The nanobody covered a largely helical surface of the target, a polymerase beta nucleotidyltransferase domain-containing protein from Betaproteobacteria. Leucine, alanine and aromatic side chains formed a hydrophobic patch there, bordered by polar and charged residues.

Target sequence: MLAYSRIISLPLLPKYFAKLFMPASRPIDFSAVVTALKDMVPSLTAVYAFGSQVSGDAGPESDLDVALMADETLGAEVLWDLASRLAGIVGCPVDLLNLRSASTVMQYRIVTTGQRLWARDEQAALYEAFILSQKTALDEARAGLLQDIQRTGTVYG

Starting nanobody (VHH) sequence: QVQLQESGGGLVQAGGSLRLSCTTSGFTGGLLQLSWFRQAPGEEREFVGAIRLEDDSPYYADSVKGRFTISRDNAKNTFYLQMNSLKTEDTAVYYCAALQRSSSRNRFGGYWGQGTQVTVSS

Here is the predicted structure of the unmutated complex.
């Protein structure tokens, strides 16, 4: 069961600037998220925040998107339980995923546009390098296919 | 178990070249990628480049593209970083690293060598 309490607080920017240029946002206590995950997942290796709460597009109703890595694979039921507990802590719904289980496109988005909240050691940097390499290879393969279609005008089946 | 050992570091003048080697052993399968990172004093470890073992495709950080080349010799279990047109900014401890997916459903492993010093003098 997800906790749906929402906490609305003042932006960190000067009041004048926040009123003119920043949408209303709810401050997320990322430190509390990291602390809770470290307590609940002893094998945790990294934590990321991404999506609207990081990009600055968050409104009062925005969910929190979190990705984690751990030494072992956490099952879906464990992730749902963890997300529920985090929602109770931060006061909004939480989407929680395994970074290594996400698609290459999603992994790339998380590591390039998100925020690494915590890492146990240098293992996170190594996996991020792997994600970048995987995305580059994917982009090169897609570019070759698009060039073939444009050159020949053929629809491949 | 898994062992990584760098060699080839040293002192070189700006504009010069240097070739680093990384010998790998103890992998029982599941090796996904071999990477080079570097760390200058007081800075975080910085990605330099990697090679995917699936297809031997390299990927480089923008700061080294065109100057550094990564290659592999499977017969010798050796992975290389060829560094050309070296700059004083390339001075760092260079680390070889490996990413392995364990056959165990619970394990992904990142492994690091001890590092080799590269010093580029002006």
């Amino acid at each position: 069961m997800l906790a749906y309490s929402r906490i609305i607080s003042l932006p960190l920017l000067p009041k004048y600037f926040a009123k003119l240029f920043m949408p209303a946002s709810r401050p997320i206590d990322f430190s509390a998220v990291v602390t809770a995950l470290k307590d609940m997942v002893p094998s945790l290796t990294a934590v990321y925040a991404f999506g609207s709460q990081v990009s600055g597009d968050a409104g009062p109703e925005s969910d929190l998107d979190v990705a984690l890595m751990a030494d072992e694979t956490l099952g879906a039921e464990v992730l749902w339980d963890l997300a529920s507990r985090l929602a109770g802590i931060v006061g909004c719904p939480v989407d929680l995923l395994n970074l290594r289980s996400a698609s290459t496109v999603m992994q790339y988005r998380i590591v390039t546009t998100g925020q690494r909240l915590w890492a146990r050691d240098e293992q996170a940097a190594l996996y991020e390098a792997f994600i970048l390499s995987q995305k580059t290879a994917l982009d090169e393969a897609r570019a070759g296919l698009l060039q073939d279609i444009q050159r020949t005008g053929t629809v491949y089946g | 178990q898994v062992q990584l050992q760098e060699s080839g570091g040293g002192l070189v003048q700006a504009g010069g070249s240097l070739r680093l080697s990384c010998t790998t052993s103890g992998f029982t399968g599941g090796l996904l990628q071999l990477s080079w990172f570097r760390q200058a004093p007081g800075e975080e470890r910085e990605f330099v480049g990697a090679i995917r073992l699936e297809d031997d495709s390299p990927y480089y950080a923008d700061s080294v593209k065109g100057r550094f080349t990564i290659s592999r010799d499977n017969a010798k279990n050796t992975f290389y970083l060829q560094m050309n047109s070296l700059k004083t900014e390339d001075t760092a401890v260079y680390y070889c690293a490996a990413l392995q997916r364990s056959s165990s459903r619970n394990r992904f492993g990142g492994y690091w060598g001890q590092g080799t010093q590269v010093t580029v003098s002006s």

All structures and outcomes here came from computing each complex and assessing its interface, with nothing measured. Residue numbers run sequentially along each chain and follow no antibody scheme.

At the start, the binder's framework residues F37 and F47 lay against target A125, L126 and A129, while its R45 and W112 met target E122. CDR1 touched target F130 and S133, CDR2 lay further along the helical stretch, and CDR3 reached across the hydrophobic patch to target R100. Each mutant was made from, and compared with, the best design so far, called the working design.

The first mutant was R52N+N106P. R52 in CDR2 had rested against target S133 and hydrogen-bonded to Q134, while N106 in CDR3 had only grazed target D71 and T73. Under these mutations, predicted binding was worse. The mutant could not be placed reliably on the target, so its contacts could not show which change was responsible.

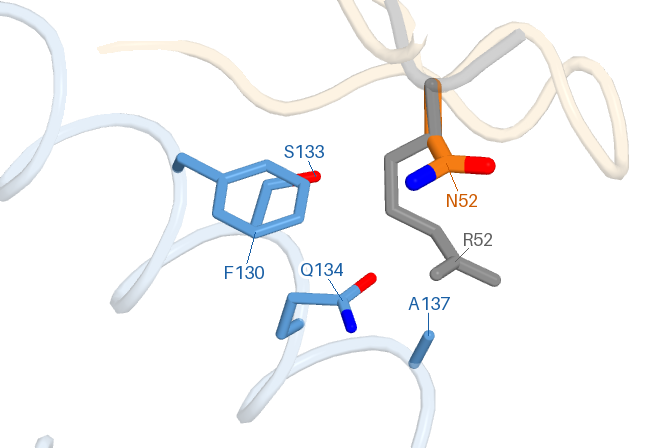
R52N near target F130, S133, Q134 and A137, overlaid on the earlier pose, with the old side chain gray, the new one orange and target residues blue. In every panel, a dashed line is a polar contact in that particular model; the discussion ignores those that don't recur across predictions.

R52N was then made alone, replacing the arginine that met target S133 and Q134. For binding, it was predicted to be detrimental. Again no dependable pose emerged. In this background, the shorter, neutral asparagine may have lacked the reach to steady CDR2 against the helix.

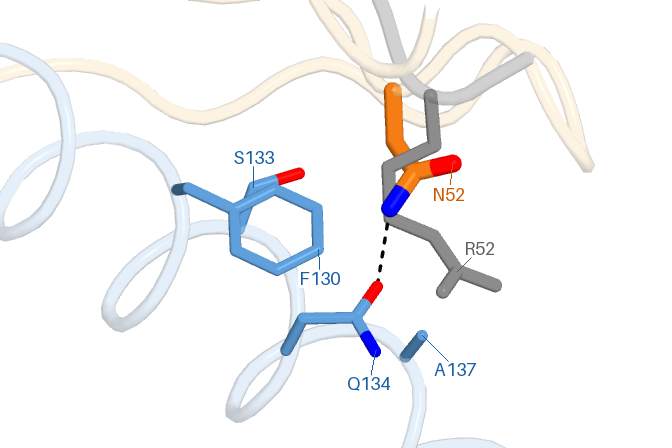
R52N beside target F130, S133, Q134 and A137.

Q33Y+R52Q changed the same arginine along with Q33 in CDR1, which had lain against target F130 and hydrogen-bonded to S133. Against the working design, its modelled binding was judged worse. Its placement was uncertain. Disturbing the polar contacts with target S133 and Q134 was a plausible cause, though the two mutations were not separated.

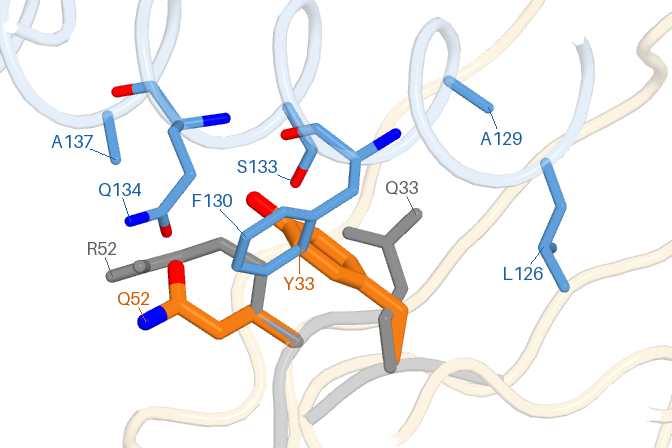
Q33Y+R52Q overlaid on the earlier pose, near target F130, S133 and Q134.

F108L altered a CDR3 residue whose ring had sat against target R100 and Y127. It improved predicted binding and entered the working design. Leucine touched the same partners, so the contacts alone did not explain the gain. A smaller, more flexible hydrophobic side chain perhaps fitted there more comfortably than a rigid ring.

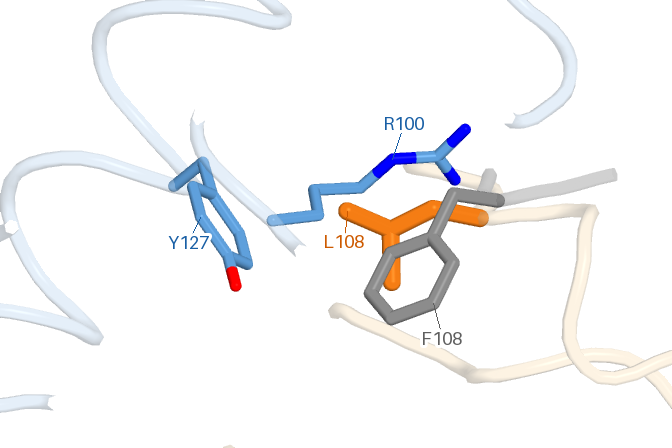
F108L beside target R100 and Y127.

R52N was tried with L108 in place, the arginine still contacting target S133 and Q134. Under this mutation, computed binding was worse. N52 kept the hydrogen bond to target Q134 but no longer lay against S133. Binder Q33 also lost its hydrogen bond to target S133, and binder A97 parted from target L126, although binder R107 gained contact with target D71. The shorter side chain seemed to loosen the interface beyond its own position.

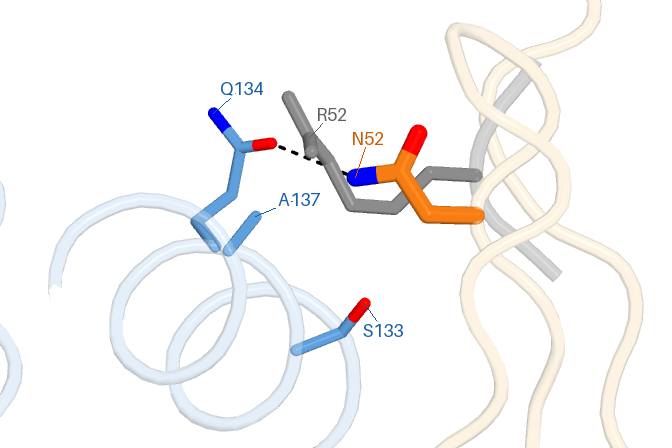
R52N beside target S133, Q134 and A137.

Q33V+E54N+Y59H+A97M involved all three CDRs. Q33 had met target F130 and S133, Y59 in CDR2 had covered target L132, S133 and T136, and A97 in CDR3 had touched target L126. E54 in CDR2 had no consistent partner. For predicted binding, the set was severely detrimental. No trustworthy pose was found. Methionine may have crowded the space that alanine filled, or histidine covered less than tyrosine, but no single mutation could be blamed.

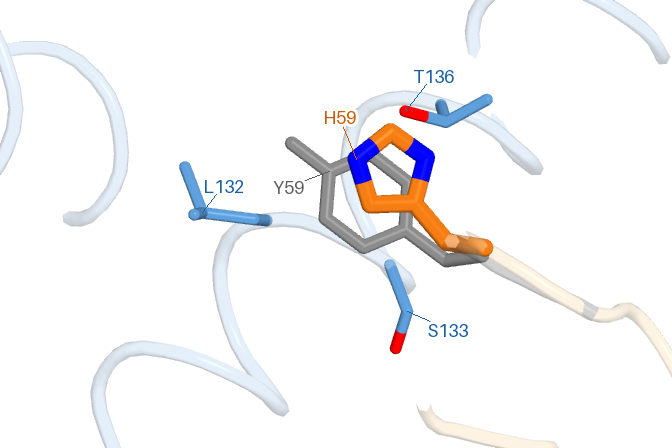
Y59H overlaid on the earlier pose, beside target L132, S133 and T136.

N106P was next made alone. In the working design, N106 had touched target T73 and formed a backbone hydrogen bond with target R100. The mutant's computed binding was judged far worse, and its position on the target was unresolved. Proline restricts the backbone and has no amide hydrogen, so it probably disrupted the loop shape behind that bond.

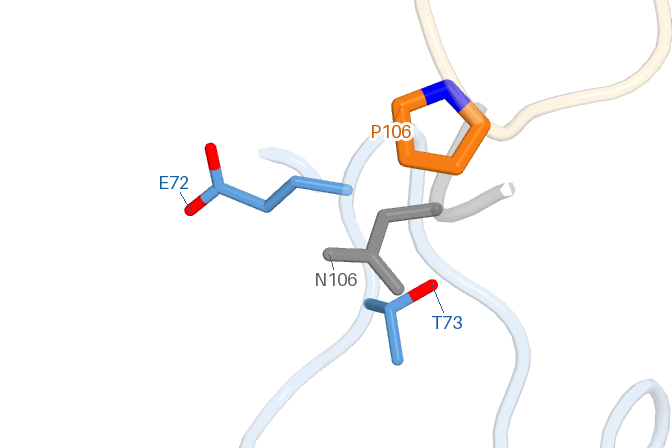
N106P near target E72 and T73.

Q33Y+A97G+N106T+R107D replaced Q33, by target F130 and S133, and three CDR3 residues. A97 had contacted target L126, N106 target T73 and R100, and R107 had formed a salt bridge with target E72. The combination greatly weakened predicted binding and left no reliable pose. Putting an aspartate near the acidic target E72 was one possible cause among several.

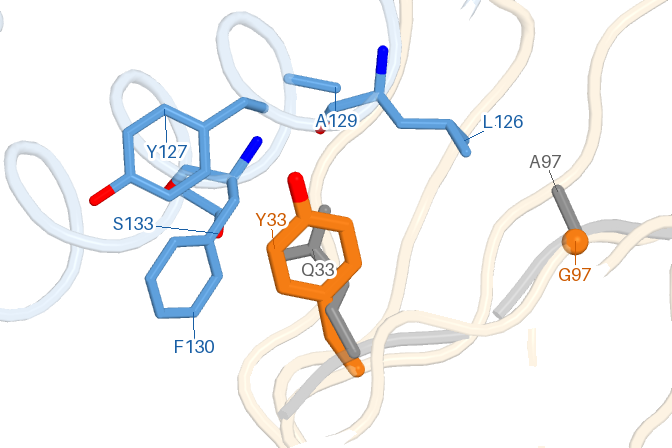
Q33Y+A97G overlaid on the earlier pose, near target L126, F130 and S133.

R52N+D56G+R107K+L108F restored the original phenylalanine alongside three other changes. R52 had met target S133 and Q134, R107 target E72, and L108 target R100 and Y127, while D56 in CDR2 had no lasting contact. Under this set, modelled binding was far worse. The complex could not be predicted with confidence. R52N and the return to phenylalanine probably both contributed, given the earlier single mutants.

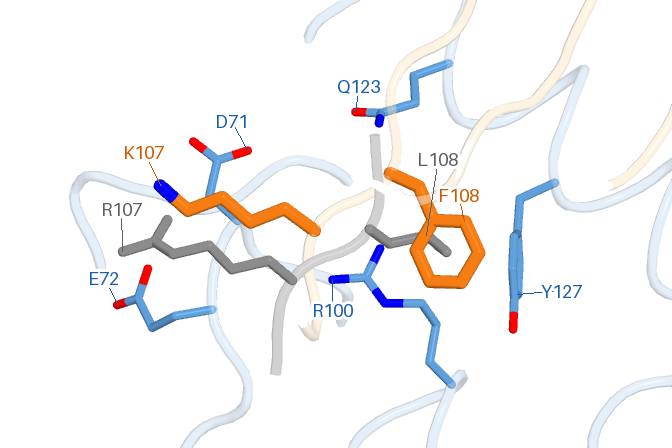
R107K+L108F near target D71, E72, R100 and Y127.

Q33L+S57A replaced the glutamine that touched target F130 and hydrogen-bonded to S133, together with a CDR2 serine that had no regular target partner. For binding, the pair was predicted to be beneficial, and both mutations were carried forward. L33 gave up the hydrogen bond but nestled against target A129 and F130, while A57 still made no stable contact. Added hydrophobic packing by leucine was the likelier explanation, although it was not tested alone.

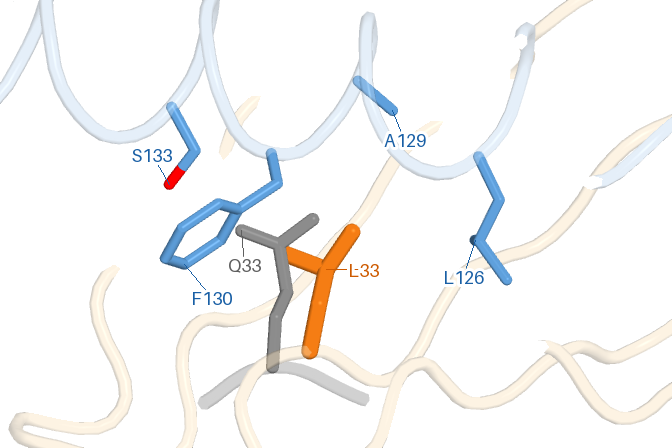
Q33L beside target L126, A129, F130 and S133.

G110V added a side chain to a CDR3 glycine that had only brushed target Q123 and L126. Compared with the working design, its predicted binding was judged far worse. Valine pressed against those residues and binder L108 gained contact with target Q123, but framework R45 came away from target E122. The extra bulk may have acted as a wedge, making local contacts at the expense of the overall fit.

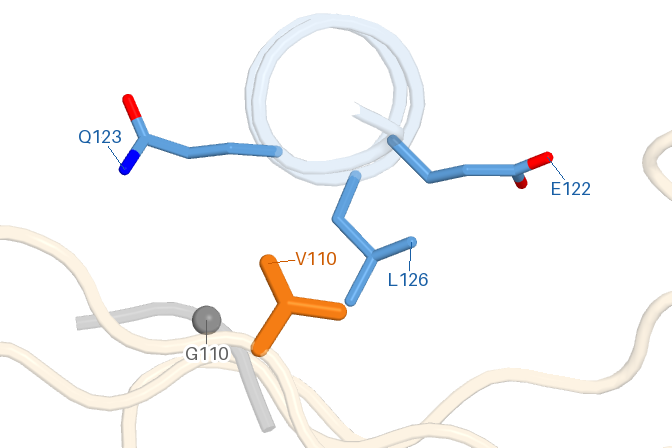
G110V beside target E122, Q123 and L126.

R52N+R101E+N106G+R107K combined one CDR2 mutation with three in CDR3. By then R52 had hydrogen-bonded to target S133 and Q134, R101 had just reached target R100, N106 had bonded to target T73 and, through the backbone, R100, and R107 had leaned on target D71. Together the mutations improved computed binding, and all four joined the working design.

The pose shifted, and E101 formed a salt bridge with target R100. N52 kept the hydrogen bonds to target S133 and Q134, G106 the backbone bond to target R100, and K107 the contact with target D71. Turning a like-charge pairing into an attractive one plausibly helped, but no mutant isolated R101E. Since R52N had fared worse alone, it may have been accommodated by the new pose or simply outweighed.

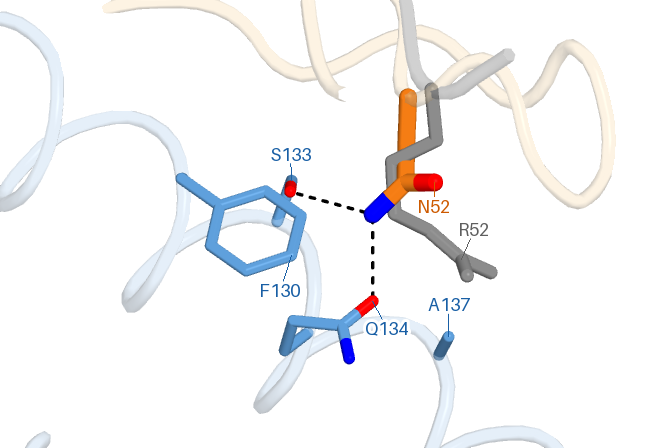
R52N with target F130, S133, Q134 and A137.

L33I+N52D+D55A+L99M changed two residues on the hydrophobic patch and two in CDR2. L33 had touched target A129 and F130, and L99 in CDR3 had spanned target L126, Y127 and F130. N52 had bonded to target S133 and Q134, and D55 had skimmed target A137. Under these mutations, predicted binding was far worse. No convincing pose remained. The patch may have been sensitive to side-chain shape as well as hydrophobicity, though the charge changes in CDR2 could equally have mattered.

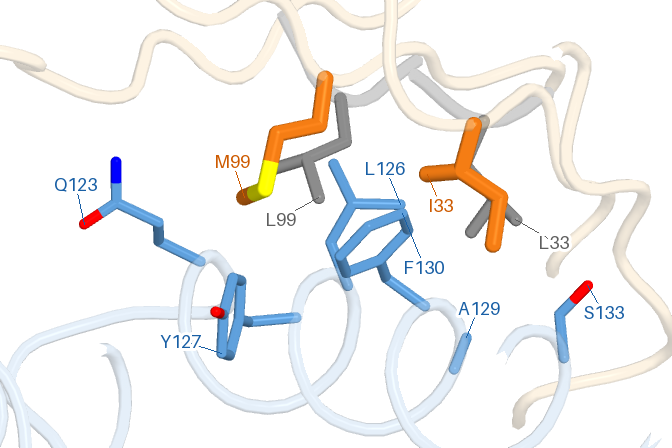
L33I+L99M near target L126, Y127, A129 and F130.

G109K put a lysine in place of a CDR3 glycine that had made only glancing contact with target Q123. For modelled binding, it was roughly neutral, and it was not kept. The lysine scarcely touched that residue either, suggesting room for a side chain but little for it to engage.

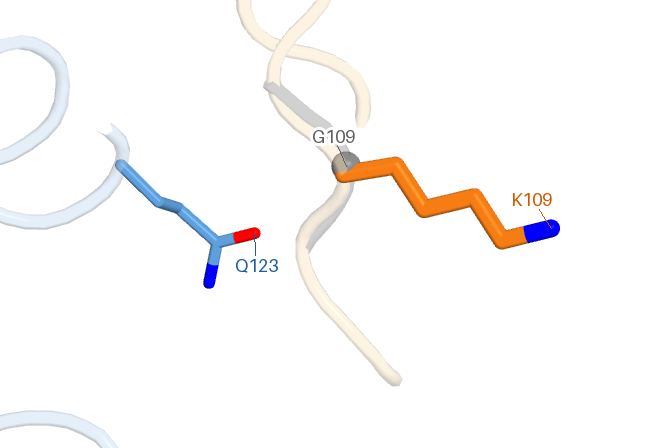
G109K beside target Q123.

R105T+G109K repeated that change near target Q123 and also replaced R105, a CDR3 residue with no persistent target contact. Its predicted binding was judged about equivalent, and the working design stayed unchanged. T105 found no steady partner and K109 remained marginal, so both positions appeared peripheral.

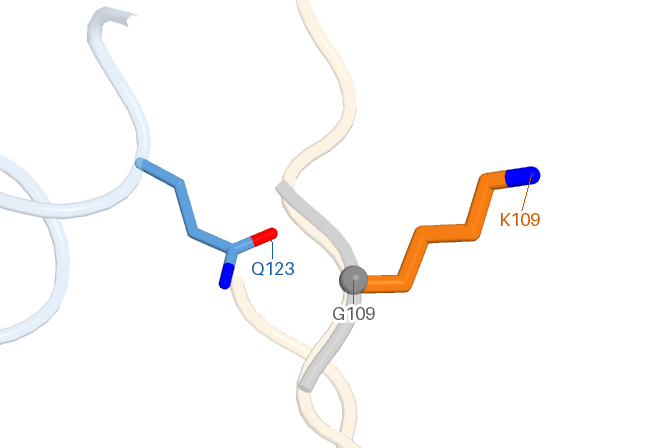
G109K with target Q123 alongside.

S35E+N52H replaced a CDR1 serine that had lightly touched target L126 and the asparagine bonded to target S133 and Q134. The pair sharply weakened predicted binding. E35 lay against target L126, while H52 met target F130 and kept the bond to Q134 but not to S133. Binder A97 lost contact with target L126, and the backbone bond to target Q123 passed from binder G110 to L108. A carboxylate against a hydrophobic leucine was probably costly, although the histidine may have shared the blame.

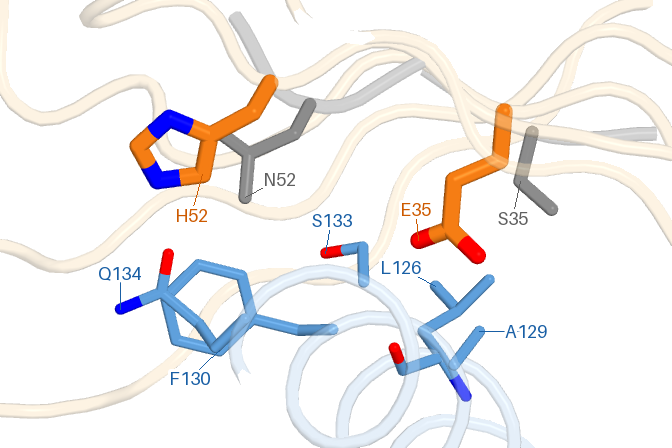
S35E+N52H near target L126, F130, S133 and Q134.

L32K changed a CDR1 leucine that had rested on target F130. Under this mutation, computed binding was worse. Lysine still touched the ring, but its charged, unbranched side chain was presumably a poorer cover for that hydrophobic surface.

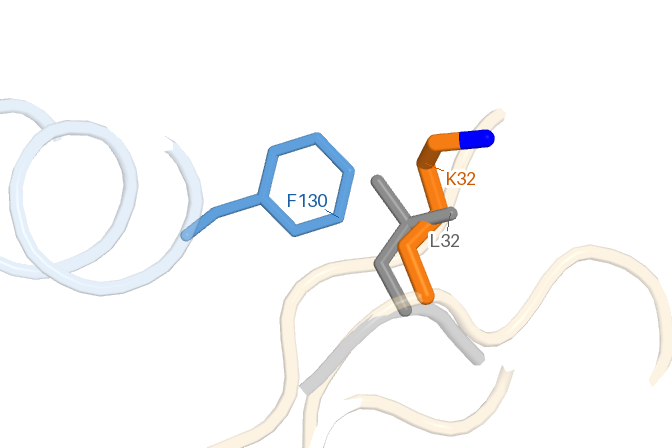
L32K beside target F130.

The best design overall carried Q33L+N52's parent mutation R52N, together with S57A+R101E+N106G+R107K+F108L. Its predicted binding was far better than that of the starting nanobody, though its interface was modelled with only moderate confidence.

Final sequence: QVQLQESGGGLVQAGGSLRLSCTTSGFTGGLLLLSWFRQAPGEEREFVGAINLEDDAPYYADSVKGRFTISRDNAKNTFYLQMNSLKTEDTAVYYCAALQESSSRGKLGGYWGQGTQVTVSS

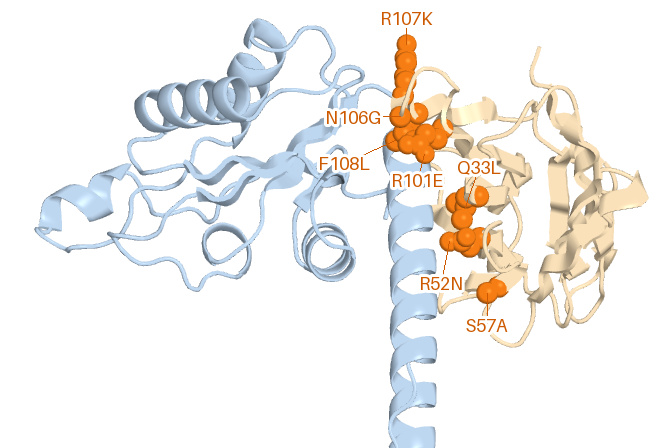
The whole final complex, with the target pale blue, the binder pale orange and side chains that differ from the start shown as orange spheres.

The predictions favored a binder that covered target L126, Y127, A129 and F130 with hydrophobic side chains: leucines at binder positions 32, 33, 99 and 108, a small alanine at 97, and the framework aromatics F37, F47 and W112. Binder R45 at target E122 and binder Y59 at target L132 and S133 flanked this core. The framework contacts were never varied.

Around the core, the favored design offered a hydrogen-bonding side chain at position 52 for target S133 and Q134, an acid at 101 for target R100, and lysine at 107 beside target D71. Its glycines at 106 and 110 made backbone bonds to target R100 and Q123, respectively. Asparagine at 52 was favored only together with the mutations at 101, 106 and 107, while binder positions 105 and 109 tolerated the changes tried. The predictions argued against proline at 106, valine's bulk at 110, lysine at 32 and phenylalanine in place of leucine at 108 and, less certainly, against an acid at 35 facing target L126.